# Antibody side chains against a bacterial rubrerythrin domain

The target, a bacterial rubrerythrin diiron-binding domain-containing protein: MSHQRNEPLDWNTMSIEDVLLLAIEDEEQARDYYRHAAGLTGNAHTRATLLRLSEMEQGHADQLRAELQELQMQKELETGIAD

The starting antibody Fv: VH: QVQLQQSDAELVKPGASVKISCKASGYSFTRRSMHWVKQKPEQGLEWIGYILIRFDLTKYNEKFKGKATLTADKSSSTAYMQLNSLTSEDSAVYFCKMSPFGYWGQGTTLTVSS VL: DIVMTQSQKFMSTSLGNRVSVTCKASQNVRSALAWFQQKPGQSPKTLIYSASIRKSGVPDRFTGSGSGTDFTLTINNVQSEDLAEYFCQQEYSSPYTFGGGTKLEIK

Modelled complex:
Amino acid sequence: MSHQRNEPLDWNTMSIEDVLLLAIEDEEQARDYYRHAAGLTGNAHTRATLLRLSEMEQGHADQLRAELQELQMQKELETGIAD
Amino acid sequence: QVQLQQSDAELVKPGASVKISCKASGYSFTRRSMHWVKQKPEQGLEWIGYILIRFDLTKYNEKFKGKATLTADKSSSTAYMQLNSLTSEDSAVYFCKMSPFGYWGQGTTLTVSS
Amino acid sequence: DIVMTQSQKFMSTSLGNRVSVTCKASQNVRSALAWFQQKPGQSPKTLIYSASIRKSGVPDRFTGSGSGTDFTLTINNVQSEDLAEYFCQQEYSSPYTFGGGTKLEIK
């Protein structure tokens, strides 16, 4: 298998914004997975637990988006209007 | 460098099926989602659906359920969209797009001609 | 479905001016909004994620602002290469819908 096809992202060249965007997408994928799994179970207690896990992942994504926005505001204050 | 290379333009007859490919490179293919988007000439963009490749989990715009089928081949880092029962309304340019960084494929033009 | 509205279908401006492209969501989409540029005959190019985060390589004269339902893409010091159509997309709730687009013409 070629390294070019499956090469991991280069952490040395990623900005903190890039890292936060990857983390947000990971949380949203987990949210969608749990929501999907909740739709497949016939057990009401299990379904409720999976939906709660999905909401927890949504909460993590929301928190990370807020952190990303705060970082961008701080960056703009340090460099004026432009990045 | 992230690249999304789509298959060539297609000219097909009504009622046929087509399978459009999107070969990804420059990132971990299985860890990111792949989205598909339709654009008719002089018209807006429509979201078709996505595939979460790690989970083999698809989600579709209700408008495209039964029309589009999204799959992926992890070993070749290639996503696919199959369009069935083609009509002239399916004539469009189709894009793949990687989330979250929003890299777009170059587009695949589909012409359905009677 | 969340309807995304770009009320200005066409805009015309001169080189060096500032223009603002607006996008309104029918429901709260938080900051999950992206902006794209599409030049004639080309695929879309992502400019802005998460309402205000500029993609790497995008000139700093492009800025995004807003949250909730009202969003703005501002282009400062418009250049001739900015002749394009601009689309917003909400990424909050599927189907992830697009605005109808705003075509920018440069005199």

The site is helical and rich in charge. VH initially covers a hydrophobic patch at target L21 and L22, the acidic E25 and D26, and the stretch out to H36, while VL lies against R65 through Q72. Antibody residues are marked VH or VL and numbered sequentially along each chain; unmarked residues are the target's. Every structure and binding effect here is computed rather than measured.

## 1. VL A32N

VL A32, in CDR-L1, only grazes R65. With asparagine there, the design outperforms the start in silico and becomes the working design.

VL N32 hydrogen-bonds to E28, Q58 and R65. An amide both donates and accepts hydrogen bonds, which probably suits this mixture of charges. The pose also shifts, and VL R30 gains a salt bridge to E55.

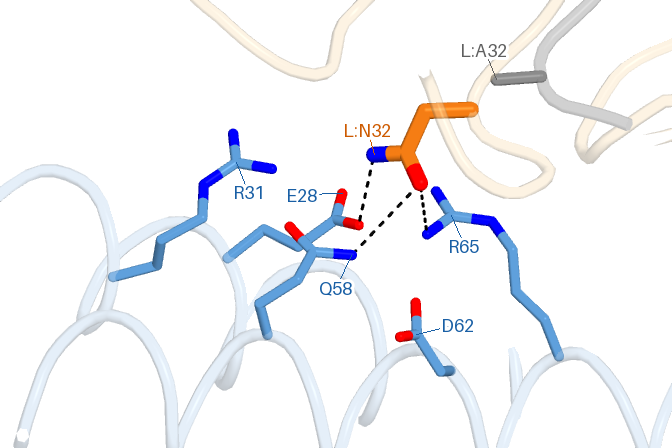
VL A32N beside target E28, Q58 and R65, with the old side chain gray, the new one orange and target residues blue. Only one of the repeated predictions is pictured each time, with dashes for its possible hydrogen bonds; the discussion ignores those that don't recur across predictions.

## 2. VL S31Y and S94T

VL S31 brushes R65 and Q69, while VL S94 has no steady contact. By the model, this design is more likely to bind, and both changes carry forward.

VL Y31 merely skims R65 and VL T94 remains off the target, so the contacts do not explain the gain.

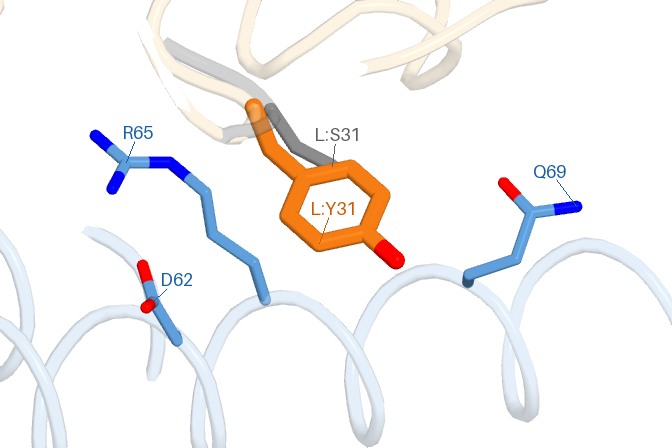
VL S31Y near target D62, R65 and Q69.

## 3. VH R32M, L57Y and F101L

VH R32 now lightly touches L22, E25 and Q29. VH L57 rests on Y33 and H36, and VH F101 covers D18, L21 and L22. The design performs about the same in silico and is set aside.

VH M32 stays peripheral, VH Y57 keeps both partners, and VH L101 packs against L21 alone. New contacts from VH R31 to L22 and VH S99 to E25 may offset the reduced coverage.

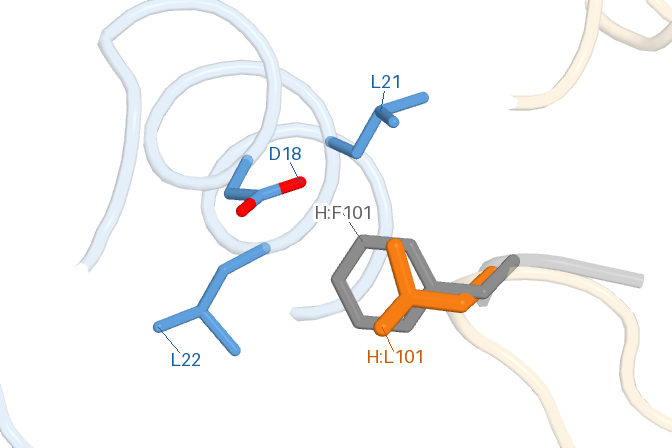
VH F101L beside target D18, L21 and L22.

## 4. VL Y31S, N32L and I53L

VL Y31 skims R65, VL N32 makes its three hydrogen bonds, and VL I53 lies on L68 and Q69. This combination heavily underperforms the working design in silico.

VL S31 loses contact, while VL L53 keeps its partners and adds Q72. VL L32 packs against R65, but its side chain cannot hydrogen-bond. That is a plausible cost, though the changes are not separated.

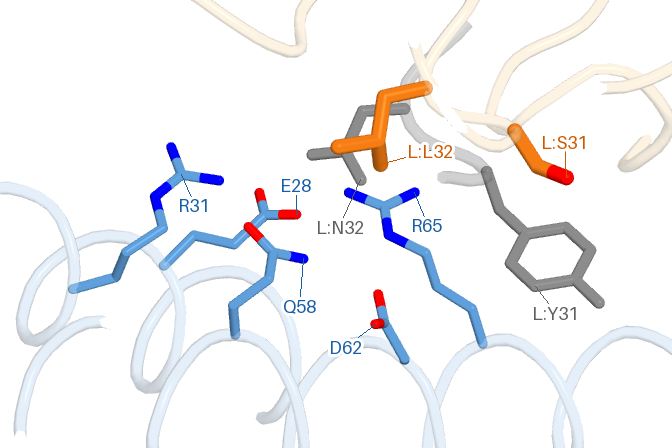
VL N32L and Y31S near target E28, Q58 and R65.

## 5. VH T30S, VH S99K and VL S93E

VH T30 packs and hydrogen-bonds at N6, in the target's N-terminal loop. VH S99, in CDR-H3, grazes E25, and VL S93 grazes R35. The result outperforms in silico, and all three changes enter the working design.

VH K99 forms a salt bridge with E25, whereas VH S30 and VL E93 make only glancing contacts. The new charge pair is the likeliest contributor, but it is not tested alone.

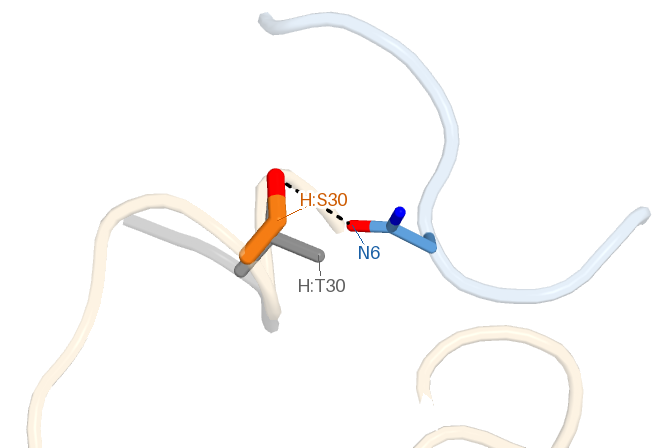
VH T30S beside target N6.

## 6. VH P100V and VL Y49D

VH P100 sits on L21, L22 and E25, and framework residue VL Y49 leans on L21. Predicted binding is essentially unchanged, so the working design stands.

VH V100 keeps all three partners, suggesting that another compact nonpolar residue can serve. VL D49 largely lets go of L21, perhaps balanced by a new salt bridge from VH K99 to E28.

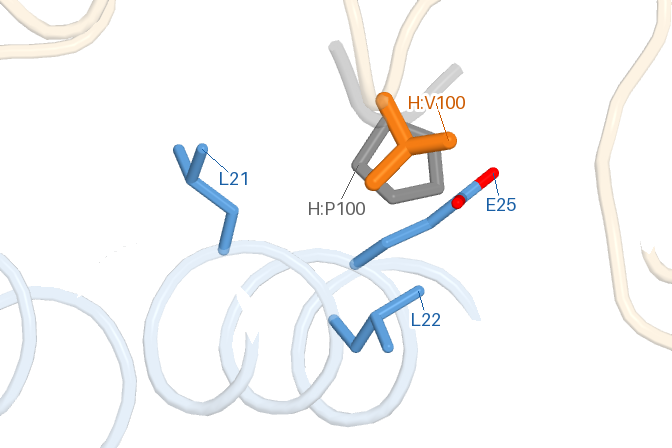
VH P100V against target L21, L22 and E25.

## 7. VH S33Q, VH Y50F and VL Y92E

VH S33 hydrogen-bonds to E25 through backbone and side chain. VH Y50 packs against and hydrogen-bonds to D32, while VL Y92 packs on Q58 and bonds to R35 through its backbone. The model makes this design far less likely to bind.

The pose shifts. VH Q33 retains a hydrogen bond to E25, but VH F50, lacking the hydroxyl, and VL E92 both lose steady contact. Several polar anchors probably fail together.

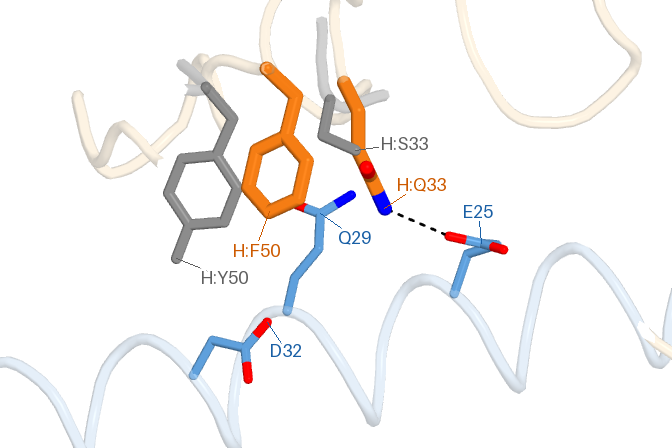
VH S33Q and Y50F near target E25, Q29 and D32.

## 8. VH R31K, VH K99R and VL N32L

VH R31 packs against L9, pairs with D26 and makes a backbone hydrogen bond to Q29. VH K99 pairs with E25, and VL N32 links E28, Q58 and R65. In silico, the design underperforms by a wide margin.

VH K31 keeps only the backbone bond. VH R99 pairs with E28 instead, close to the like charge of target R31, and VL L32 makes only faint contacts. Any of these could contribute.

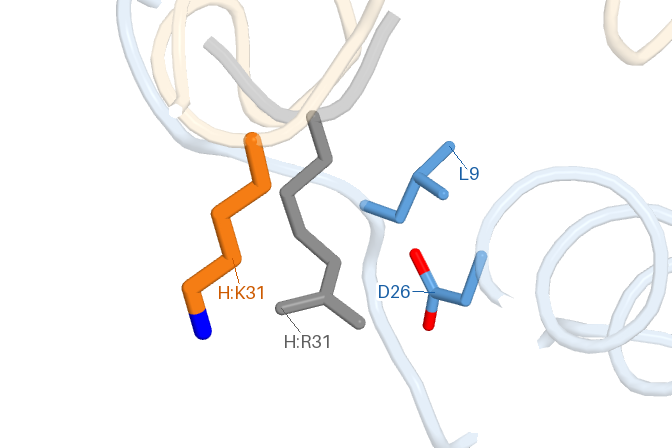
VH R31K near target L9 and D26.

## 9. VH S33D and F55H

VH S33 hydrogen-bonds to E25, and VH F55, in CDR-H2, lies across Q29 and Y33. This pair is less likely to bind, by the model.

VH D33 puts a carboxylate beside E25, and VH H55 has no steady contact. Repulsion and lost packing are both reasonable explanations.

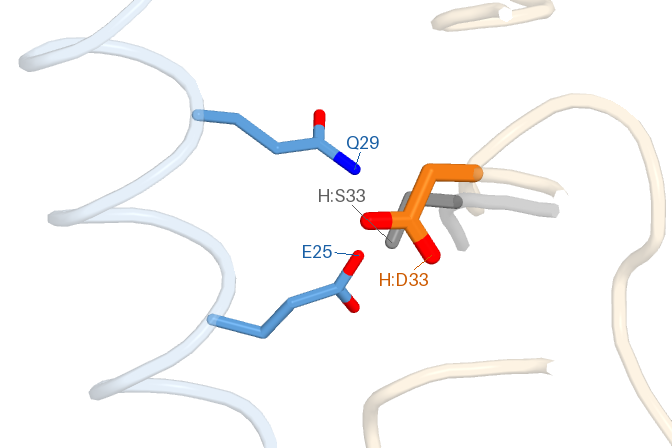
VH S33D beside target E25 and Q29.

## 10. VH R31K

Here the only residue changed is VH R31, which contacts L9, D26 and Q29. The design is level with the working design in silico and is not kept.

VH K31 retains the backbone bond to Q29 and trades L9 and D26 for packing and a hydrogen bond at N6. The D26 salt bridge therefore looks dispensable, which points toward the other two changes in design 8.

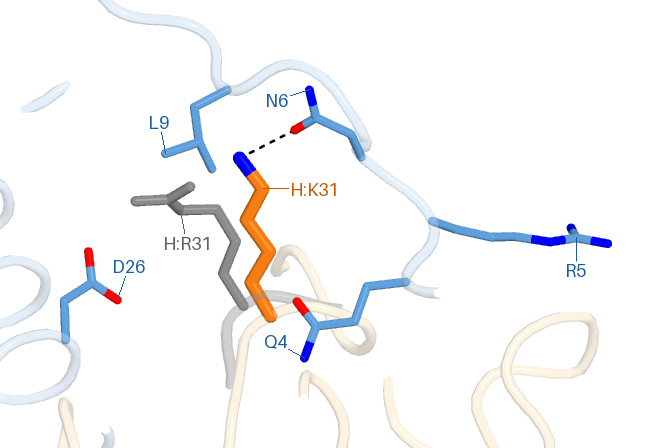
VH R31K among target N6, L9 and D26.

## 11. VH R31K, VL N32L and VL T94S

VH R31 reaches L9, D26 and Q29, VL N32 holds its polar network, and VL T94 is clear of the target. By the model, binding becomes much less likely.

VH K31 keeps just its backbone bond, VL S94 stays clear, and VL L32 only packs against R65. Since VH R31K alone is neutral, suspicion falls on VL N32L, shared with designs 4 and 8.

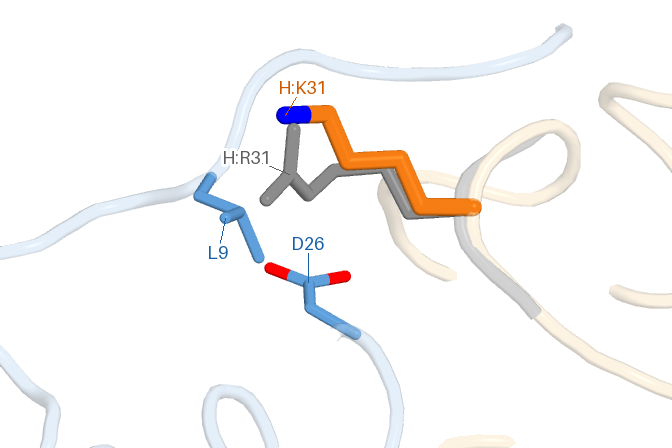
VH R31K relative to target L9 and D26.

## 12. VH R31K, VL Y31S and VL N32T

The outgoing residues are VH R31 at L9, D26 and Q29, VL Y31 at the edge of R65, and VL N32 between E28, Q58 and R65. The design underperforms in silico.

VH K31 again holds only Q29, and VL S31 brushes R65. VL T32 hydrogen-bonds to R65 but misses E28 and Q58. Keeping part of the network may be why the loss is smaller than in the leucine designs.

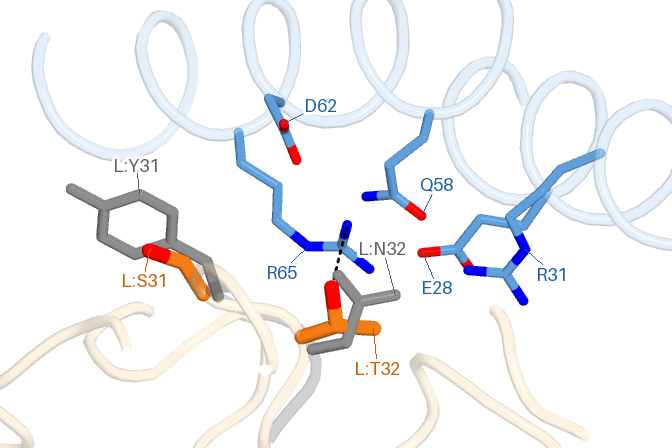
VL N32T and Y31S near target E28, Q58 and R65.

## 13. VH S28G, VH F29W and VL Y31F

VH S28 makes a backbone-to-backbone bond with E7 and packs against L9. VH F29 packs and backbone-bonds at N6, and VL Y31 skims R65. The model finds binding about equally likely, and nothing carries forward.

VH G28 preserves the E7 bond, which needs no side chain. VH W29 still packs against N6, and VL F31 still skims R65, so that tyrosine's hydroxyl seems unnecessary.

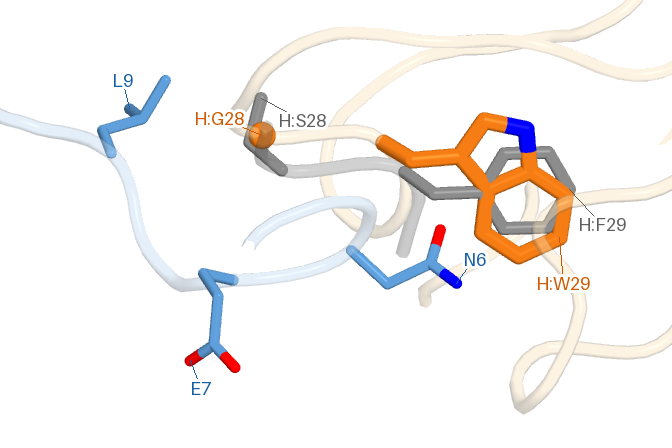
VH S28G and F29W along target N6, E7 and L9.

## 14. VH Y27K

VH Y27 rests on E7 and L9. Substituting lysine makes no clear difference in silico, and the tyrosine stays.

VH K27 only brushes N6, E7, P8 and D10, forming no salt bridge despite the nearby acids. Packing at this edge appears to matter little.

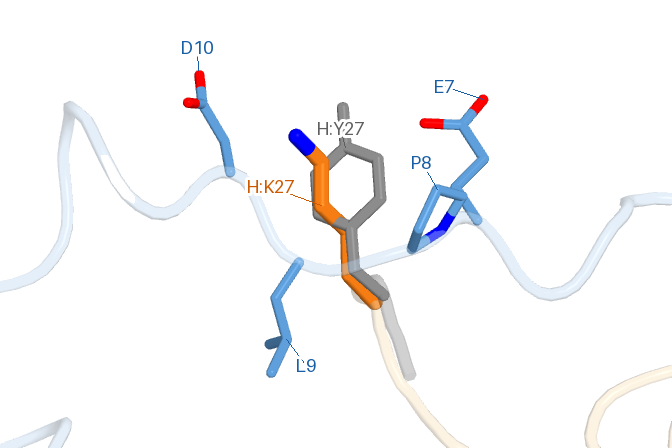
VH Y27K beside target E7, P8, L9 and D10.

## 15. VH G26Y and S28R

VH G26 grazes N6, while VH S28 contacts E7 and L9. The design matches the working design in silico without replacing it.

VH Y26 just reaches H3, and VH R28 keeps the L9 packing but loses the E7 backbone bond. The target's loop seems to accommodate bulk without rewarding it.

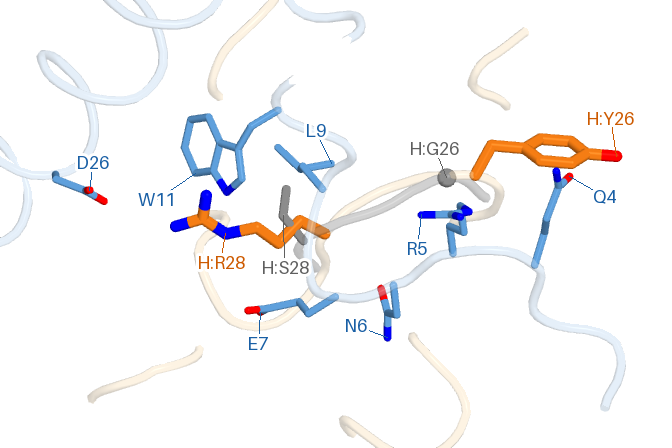
VH S28R and G26Y near target N6, E7 and L9.

## 16. VH F55W, VL N32D and VL R54E

VH F55 covers Q29 and Y33, and VL N32 bonds to E28, Q58 and R65. VL R54 pairs with E76 and bonds to Q72 through its backbone. The design is much less likely to bind, by the model.

VH W55 extends its packing to A30 and hydrogen-bonds to Q29. VL D32 gains a salt bridge to R65 but sits near the like-charged E28, and VL E54 loses contact. The two new acids are the probable cause, in unknown proportion.

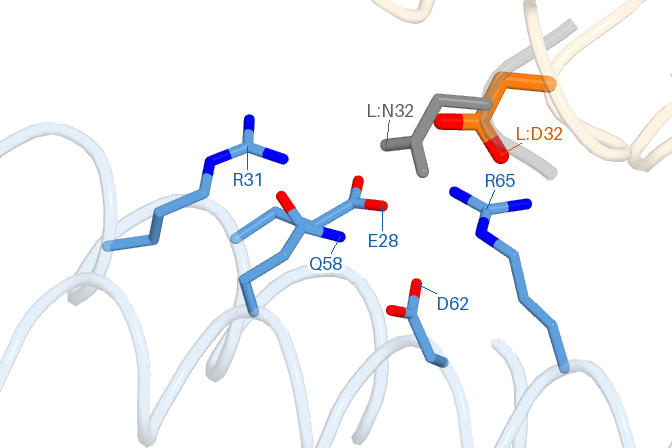
VL N32D among target E28, Q58 and R65.

## 17. VH R32Y, Y50H and L57P

VH R32 grazes E25 and Q29, VH Y50 packs and hydrogen-bonds at D32, and VH L57 rests on Y33 and H36. Together the changes underperform in silico.

VH Y32 gains packing on L22 and E25, and VH P57 keeps both partners. VH H50 touches D32 without the hydrogen bond, a loss shared with design 7, though proline might also strain CDR-H2.

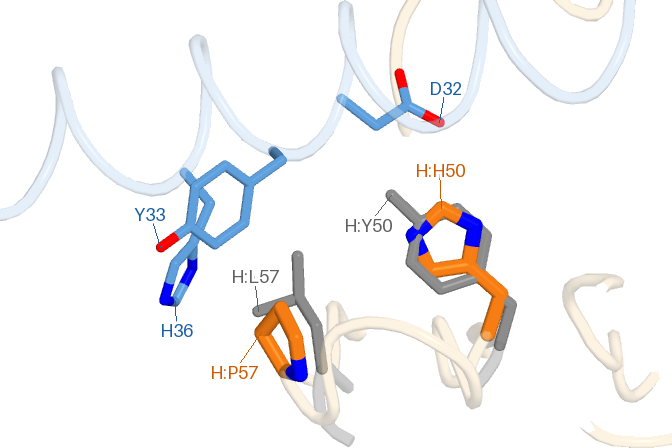
VH L57P and Y50H near target D32, Y33 and H36.

## What the predictions favor

Design 5 is the best overall, with a confidently modelled interface, and far outperforms the start in silico. It carries VH T30S and S99K with VL S31Y, A32N, S93E and S94T.

Its sequence: VH: QVQLQQSDAELVKPGASVKISCKASGYSFSRRSMHWVKQKPEQGLEWIGYILIRFDLTKYNEKFKGKATLTADKSSSTAYMQLNSLTSEDSAVYFCKMKPFGYWGQGTTLTVSS VL: DIVMTQSQKFMSTSLGNRVSVTCKASQNVRYNLAWFQQKPGQSPKTLIYSASIRKSGVPDRFTGSGSGTDFTLTINNVQSEDLAEYFCQQEYETPYTFGGGTKLEIK

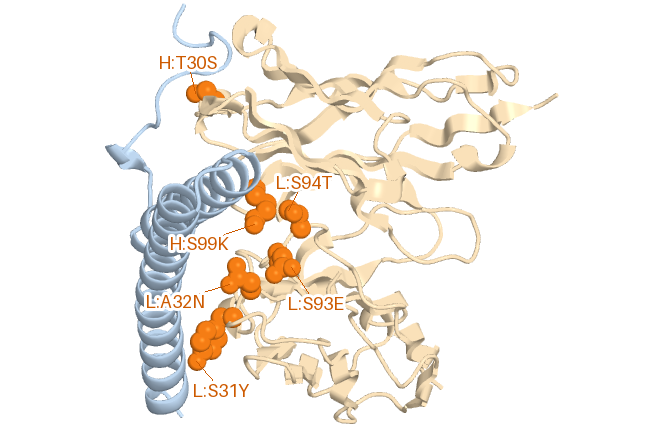
The final complex, with the target pale blue, the antibody pale orange and side chains that differ from the start as orange spheres.

The clearest predicted preference is a neutral amide at VL 32, linking E28, Q58 and R65. Asparagine helps on its own, and every design with leucine, threonine or aspartate there does worse.

With less direct evidence, the model favors serine at VH 33 and lysine at VH 99 for E25, tyrosine at VH 50 for D32, and arginine at VL 54 for E76. Nonpolar residues at VH 100 and 101 cover L21 and L22, while VH F55 and L57 cover Y33 and H36. VH 26 to 29, along the target's loop, look permissive.

The predictions argue against placing acids beside E25, E28 or E76, and against giving up hydrogen bonds in the polar center for packing alone.